Nanobody edits at a mixed surface of a PepSY domain

The site on this PepSY domain-containing protein from Gammaproteobacteria combines aromatic and aliphatic side chains with lysines and accessible backbone, across helix, strand and loop. A binder has to cover the nonpolar parts without stranding polar groups away from water. The binder here is a 112-residue nanobody. All structures and binding effects described are predicted by computation, and none has been measured.

Target sequence: MIKQSLLVLLTALASTQALASAKCEEHPEAERLHPLEMQKKIVNEYGFAIKKFQNSGNCYEIYGWGLNDDKSKYVQIEVYFDTKTGAIVKKEIED

Starting nanobody: EVQLVESGGGLVQAGGSLRLSCVASGIISSFTPLAWYRQPPGNERDWVATIFGSRTNYADSVKGRFTVSRDNAKNTLYLQMNSLEPEDTATYYCWDFFEEIWGQGTLVTVSS

Folding the sequences together gives this model.
Amino acid sequence: MIKQSLLVLLTALASTQALASAKCEEHPEAERLHPLEMQKKIVNEYGFAIKKFQNSGNCYEIYGWGLNDDKSKYVQIEVYFDTKTGAIVKKEIED
Amino acid sequence: EVQLVESGGGLVQAGGSLRLSCVASGIISSFTPLAWYRQPPGNERDWVATIFGSRTNYADSVKGRFTVSRDNAKNTLYLQMNSLEPEDTATYYCWDFFEEIWGQGTLVTVSS
């Protein structure tokens, strides 16, 4: 007679989440914009120049350049995007 | 390594036109962000125009008079300058945002 009570092995595989601010909604991978399509959206729709593109927590994130508010010059920016919609979640001016 | 070489500058009367070229020695793509800047005598460099992807942007002082374009097959950036004013007198530079390099510049002088 097998009498082994179910040993529930709780292997908490600690997924090391990215260290960035995780302010974006989590989306299933199948629902996310493809990284190439996201980068095209960033350049063509938002008008940002991309230096670096990466995942950051539940967000897509760039470091790059964009026009300042009065369109007098390009400034360095850091921007976080929702991975499904590509909407800006957070935009910061560096310096 | 990419090098940028501007050409097409010269002396022109107010109201005239010039077309500047910037030839890149390296491979550039339609997503390479490129810009024109200008430096008036005794002043800092000012942004003029930017092109990347399907988007162009212009400084207010040149909007409607200048047109930036690119020919990817020739690795060349252009600036068509119309209705030139004496205030447009400057050395014009192209800028590659990715390589963070300038060209040597081409002088444009607009006489009144």

Residues are numbered sequentially along each chain, not by an antibody scheme. Edits always refer to the nanobody, and the starting design is the first running best.

Candidate 1. It would seem that T50L/F97V lowers predicted affinity for the target. Before the edits, T50 in CDR2 rests on target Y74, and F97 in CDR3 lies against target W65 and Y74. The variant has no reliable pose. Losing a ring or a hydroxyl beside these aromatics could be responsible, but the edits cannot be separated.

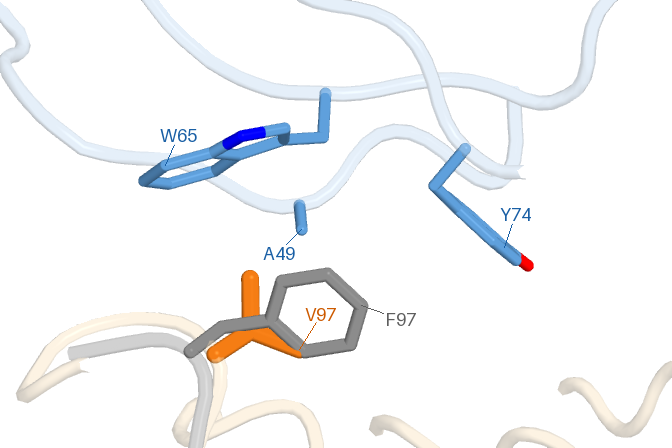
F97V near target A49, W65 and Y74, with the old side chain gray, the new one orange and target residues blue. These views use one predicted model apiece and draw its polar contacts as dashes; some don't hold up in repeat predictions, and the text doesn't count them.

Candidate 2. In simulations, the F52G/G53I variant is predicted to bind far less favorably than the running best. In CDR2, F52 covers target V43, G47, F48 and A49, while G53 grazes target V43 and N44. The variant cannot be placed with confidence. Moving a glycine and adding branched bulk may distort the loop.

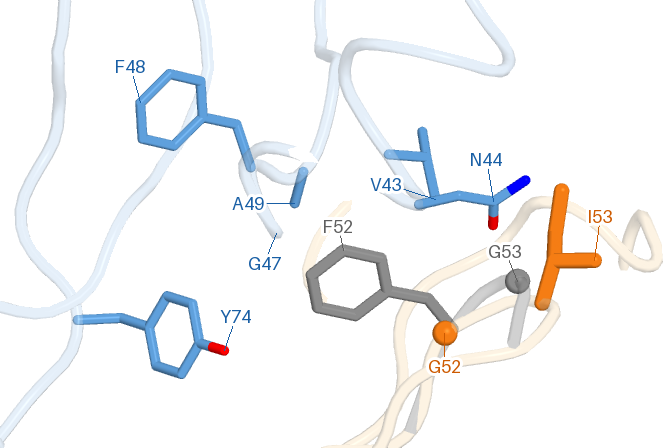
F52G/G53I near target V43, N44, G47, F48, A49 and Y74.

Candidate 3. For S54Q, predicted binding is about equivalent to the running best. S54 in CDR2 hydrogen-bonds to target N44 through backbone and side chain, whereas glutamine keeps no steady contact. These bonds probably add little over hydration, and the starting design stays.

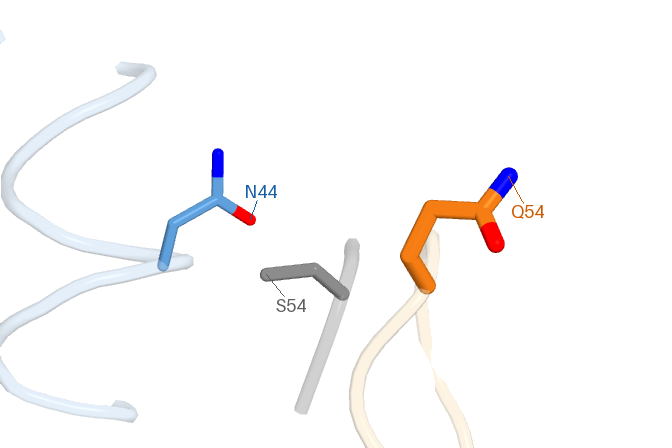
S54Q beside target N44.

Candidate 4. F52N/F98W appears to raise predicted affinity greatly. N52 gives up the broad coverage of phenylalanine but still touches target A49 and hydrogen-bonds to the backbone of target F48. In CDR3, F98 rests on target I50, whereas W98 bonds to that residue's backbone and meets target W65. Both new side chains can satisfy exposed backbone, though this pair alone cannot show which matters. Both edits enter the running best.

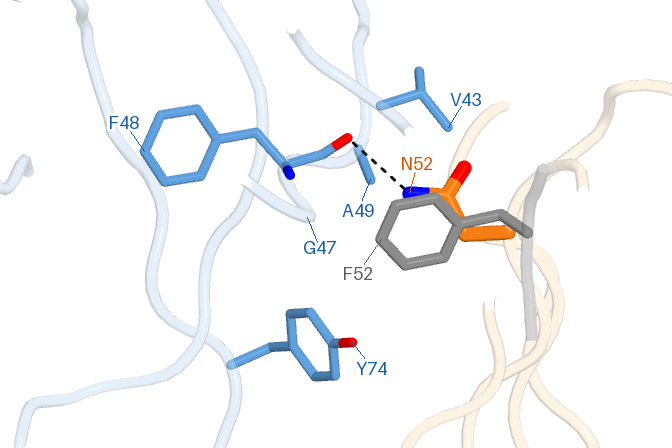
F52N near target V43, G47, F48, A49 and Y74.

Candidate 5. The P33E/E100G variant is modelled to bind far less favorably than the running best. P33 in CDR1 sits on target A49, and E100 in CDR3 forms a salt bridge with target K51. No dependable pose remains. A charge beside a methyl group, the lost ion pair or looser loops could each contribute.

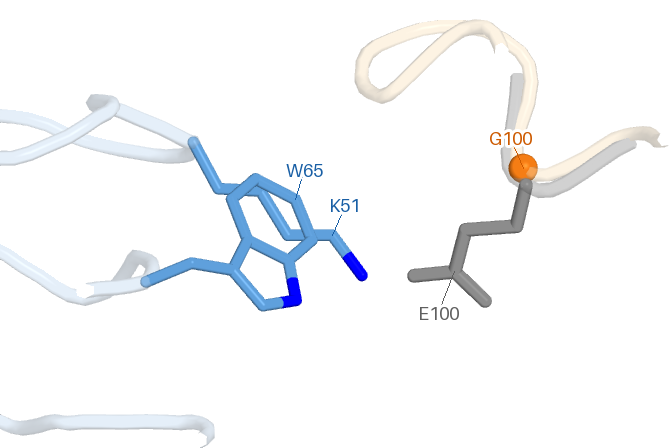
E100G near target K51 and W65, with the variant laid onto the earlier design's pose.

Candidate 6. Against the running best, F97Y is predicted to be far worse. F97 nestles against target W65 and Y74, and with tyrosine the model finds no convincing arrangement. Since only a hydroxyl is added, the site probably lacks room or a bonding partner for it.

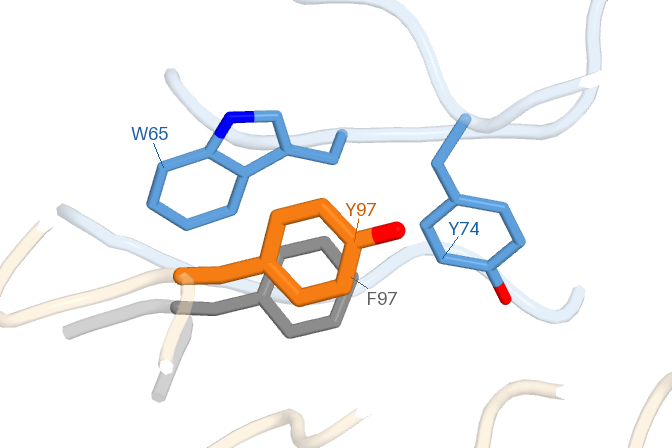
F97Y beside target W65 and Y74.

Candidate 7. It would seem that F97Y/W98Y leaves predicted affinity far lower. The edits replace the phenyl ring against target W65 and Y74, and the indole that touches W65 and bonds to the target I50 backbone. The pose is again uncertain. F97Y alone has a similar effect, so little is learned about tyrosine at 98.

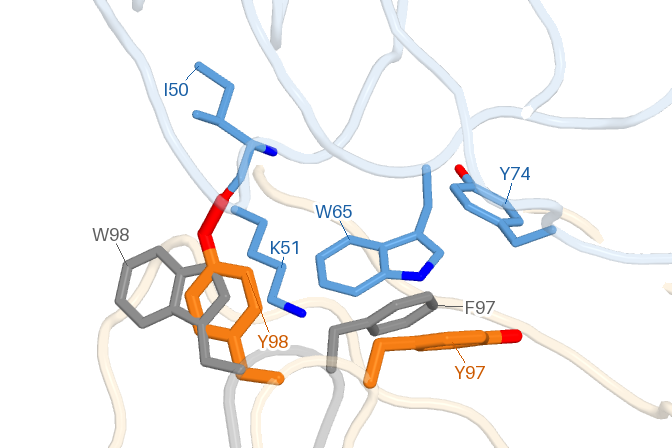
F97Y/W98Y near target I50, K51, W65 and Y74.

Candidate 8. In simulations, the W98F variant is predicted to bind more favorably than the running best. The bond to target I50 and the contact with target W65 give way to packing on target K51 and a bond to it from the F98 backbone. Nanobody F31 also gains target K40 and V43, and framework W47 gains target K73. This reversion becomes the running best. It differs from the start only by F52N, which therefore accounts for the predicted gain so far.

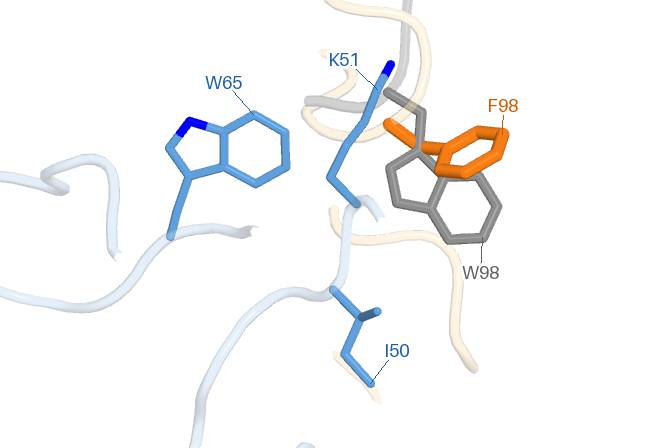
W98F near target I50, K51 and W65.

Candidate 9. The computed result for F97I/F98L is far worse than the running best. I97 still touches target W65 and Y74, while L98 trades target K51 for W65. Nanobody F31 loses its contacts, W47 moves from target K73 to K71, and framework Y37 gains target K73 and Y74. Aliphatic chains may match this surface less well than flat rings, although neither edit is isolated.

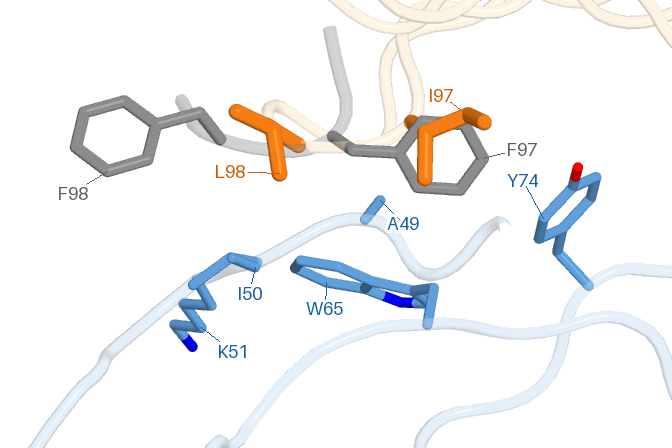
F97I/F98L near target A49, I50, K51, W65 and Y74.

Candidate 10. T50E appears to lower predicted affinity. Glutamate keeps threonine's packing on target Y74 and adds a hydrogen bond to it. Nanobody Y37 gains contacts, F31 loses its own, and W47 swaps packing on target S72 for a backbone bond. The new bonds may not repay the cost of partly burying a carboxylate.

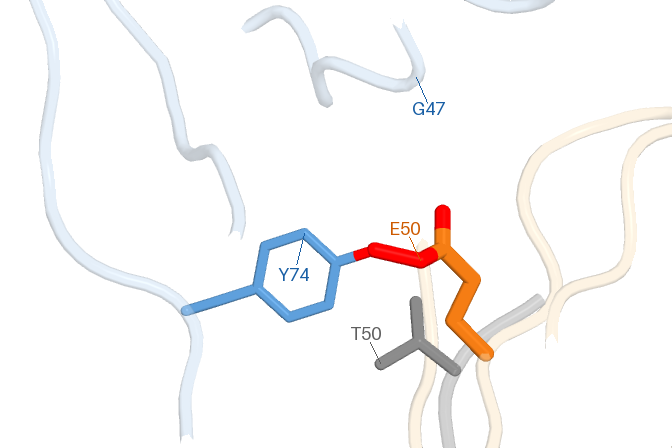
T50E near target G47 and Y74.

Candidate 11. The F97Y variant, now with F98 beside it, is modelled to bind far less favorably than the running best. The packing of F97 on target W65 and Y74 again gives way to an unresolved pose. The hydroxyl thus seems poorly tolerated whether its neighbor is tryptophan or phenylalanine.

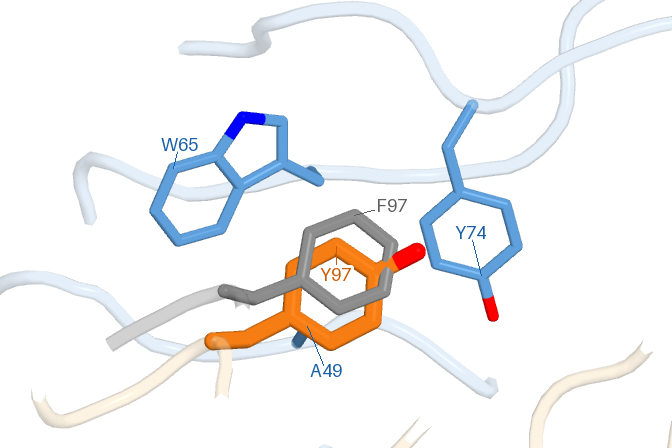
F97Y near target A49, W65 and Y74.

Candidate 12. For R55W/N57Y, the prediction is far worse than the running best. In CDR2, R55 bonds to the backbone of target N44 and lies on N44 and G47. W55 keeps that bond and adds another to N44, but leaves G47. Y57 loses asparagine's contact with target L67 and only brushes target V43, G47 and Y74. Nanobody F31 and W47 also lose contacts, so the combined bulk may unseat the binder.

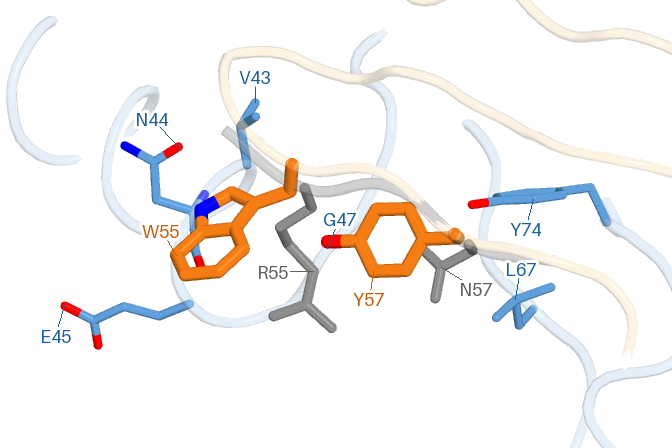
R55W/N57Y near target V43, N44, E45, G47, L67 and Y74.

Candidate 13. It would seem that R55N lowers predicted affinity. The shorter side chain keeps target G47 but no longer reaches target N44. Farther away, nanobody F98 loses target K51, and E100 loses target W65. Position 55 probably needs enough length to cover the end of the target helix.

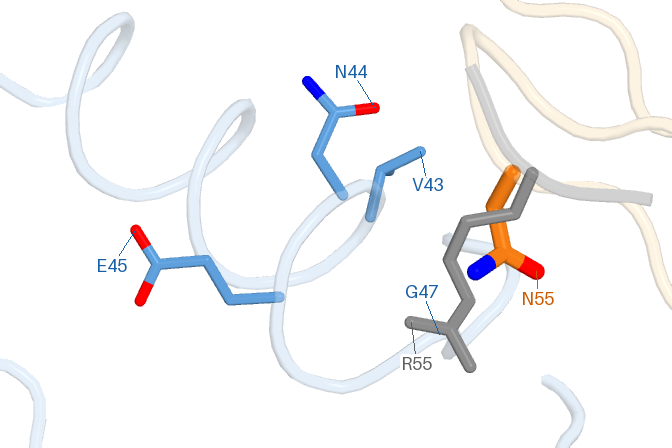
R55N near target V43, N44, E45 and G47.

Candidate 14. In simulations, the R55Y variant is predicted to bind more favorably than the running best. Tyrosine gives up the backbone bond to target N44 but spreads across target V43, N44 and G47, suggesting that coverage matters more than that bond. Nanobody Y37 gains target K73 and Y74, W47 trades target S72 for K71, and F31 disengages. Similar shifts accompany candidates 9 and 10, so they do not explain the gain by themselves. R55Y joins F52N in the running best.

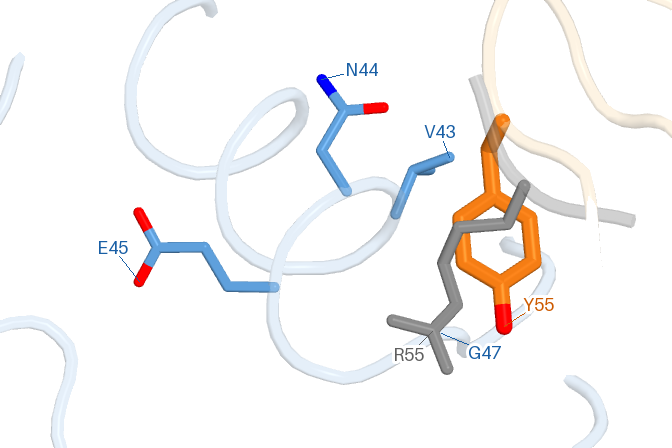
R55Y near target V43, N44, E45 and G47.

Candidate 15. Against the running best, N57T/F98H is computed to be worse. Position 57 exchanges a faint contact with target L67 for one with target Y74. F98 now rests on target W65, and histidine keeps this contact while bonding to the target I50 backbone. As with W98, that bond accompanies weaker predicted binding than with phenylalanine, though N57T may share the responsibility.

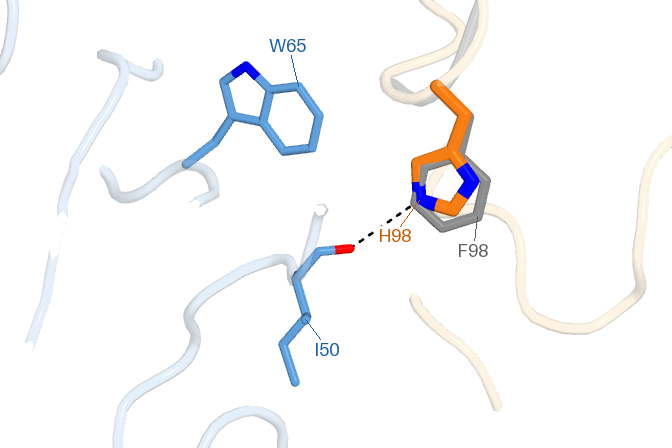
F98H near target I50 and W65.

Candidate 16. Y55S/N57Q appears to leave predicted affinity lower. Serine only skims target V43 and N44, where tyrosine covers both and G47. Q57 replaces a marginal contact with target L67 by a bond to the target G47 backbone. Lost coverage at 55 is a plausible cause, consistent with R55N, but is not isolated here.

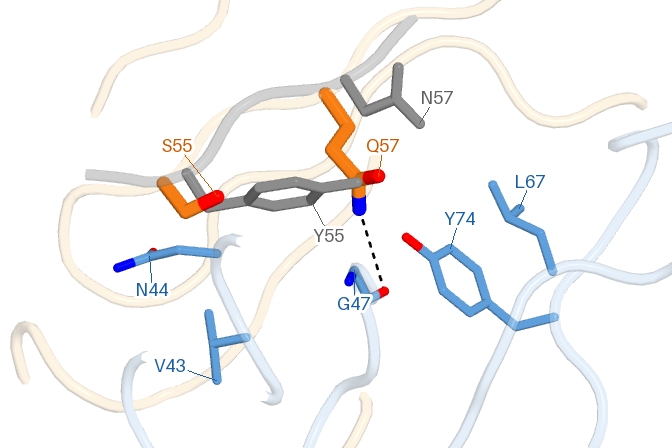
Y55S/N57Q near target V43, N44, G47, L67 and Y74.

The best design overall is candidate 14, carrying F52N/R55Y. It is predicted to bind far better than the start, with a confidently modelled interface.

Final nanobody: EVQLVESGGGLVQAGGSLRLSCVASGIISSFTPLAWYRQPPGNERDWVATINGSYTNYADSVKGRFTVSRDNAKNTLYLQMNSLEPEDTATYYCWDFFEEIWGQGTLVTVSS

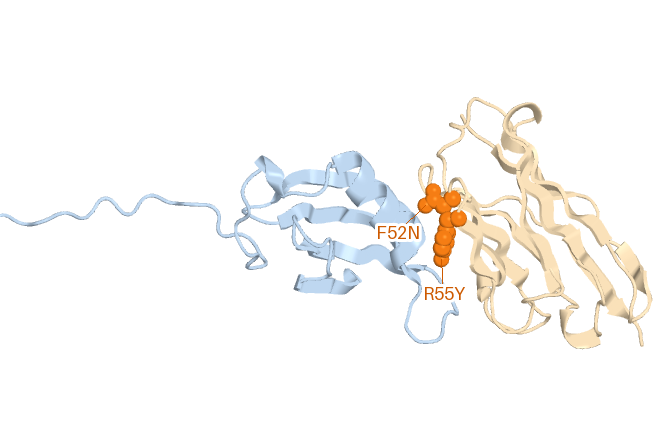
The final complex, with the target pale blue, the nanobody pale orange and side chains that differ from the start as orange spheres.

For this target, the predictions favor phenylalanine at nanobody position 97, against target A49, W65 and Y74, and at 98, against W65. In CDR2 they favor the small, polar N52, which finally rests on target V43, and the Y55 ring across target V43, N44 and G47. Neutral T50 packs on and bonds to target Y74. P33 covers target A49, while framework Y37 and W47 engage target L67 and the stretch from K71 to Y74, although none of these three nanobody residues is varied alone. Position 54 accepts serine or glutamine.

The predictions disfavor a hydroxyl on ring 97, tryptophan at 98, a carboxylate at 50 and a short side chain at 55. Paired edits also caution against replacing both CDR3 rings with aliphatic chains, or placing large rings at both 55 and 57. An added hydrogen bond is by itself a poor guide to predicted affinity at this site.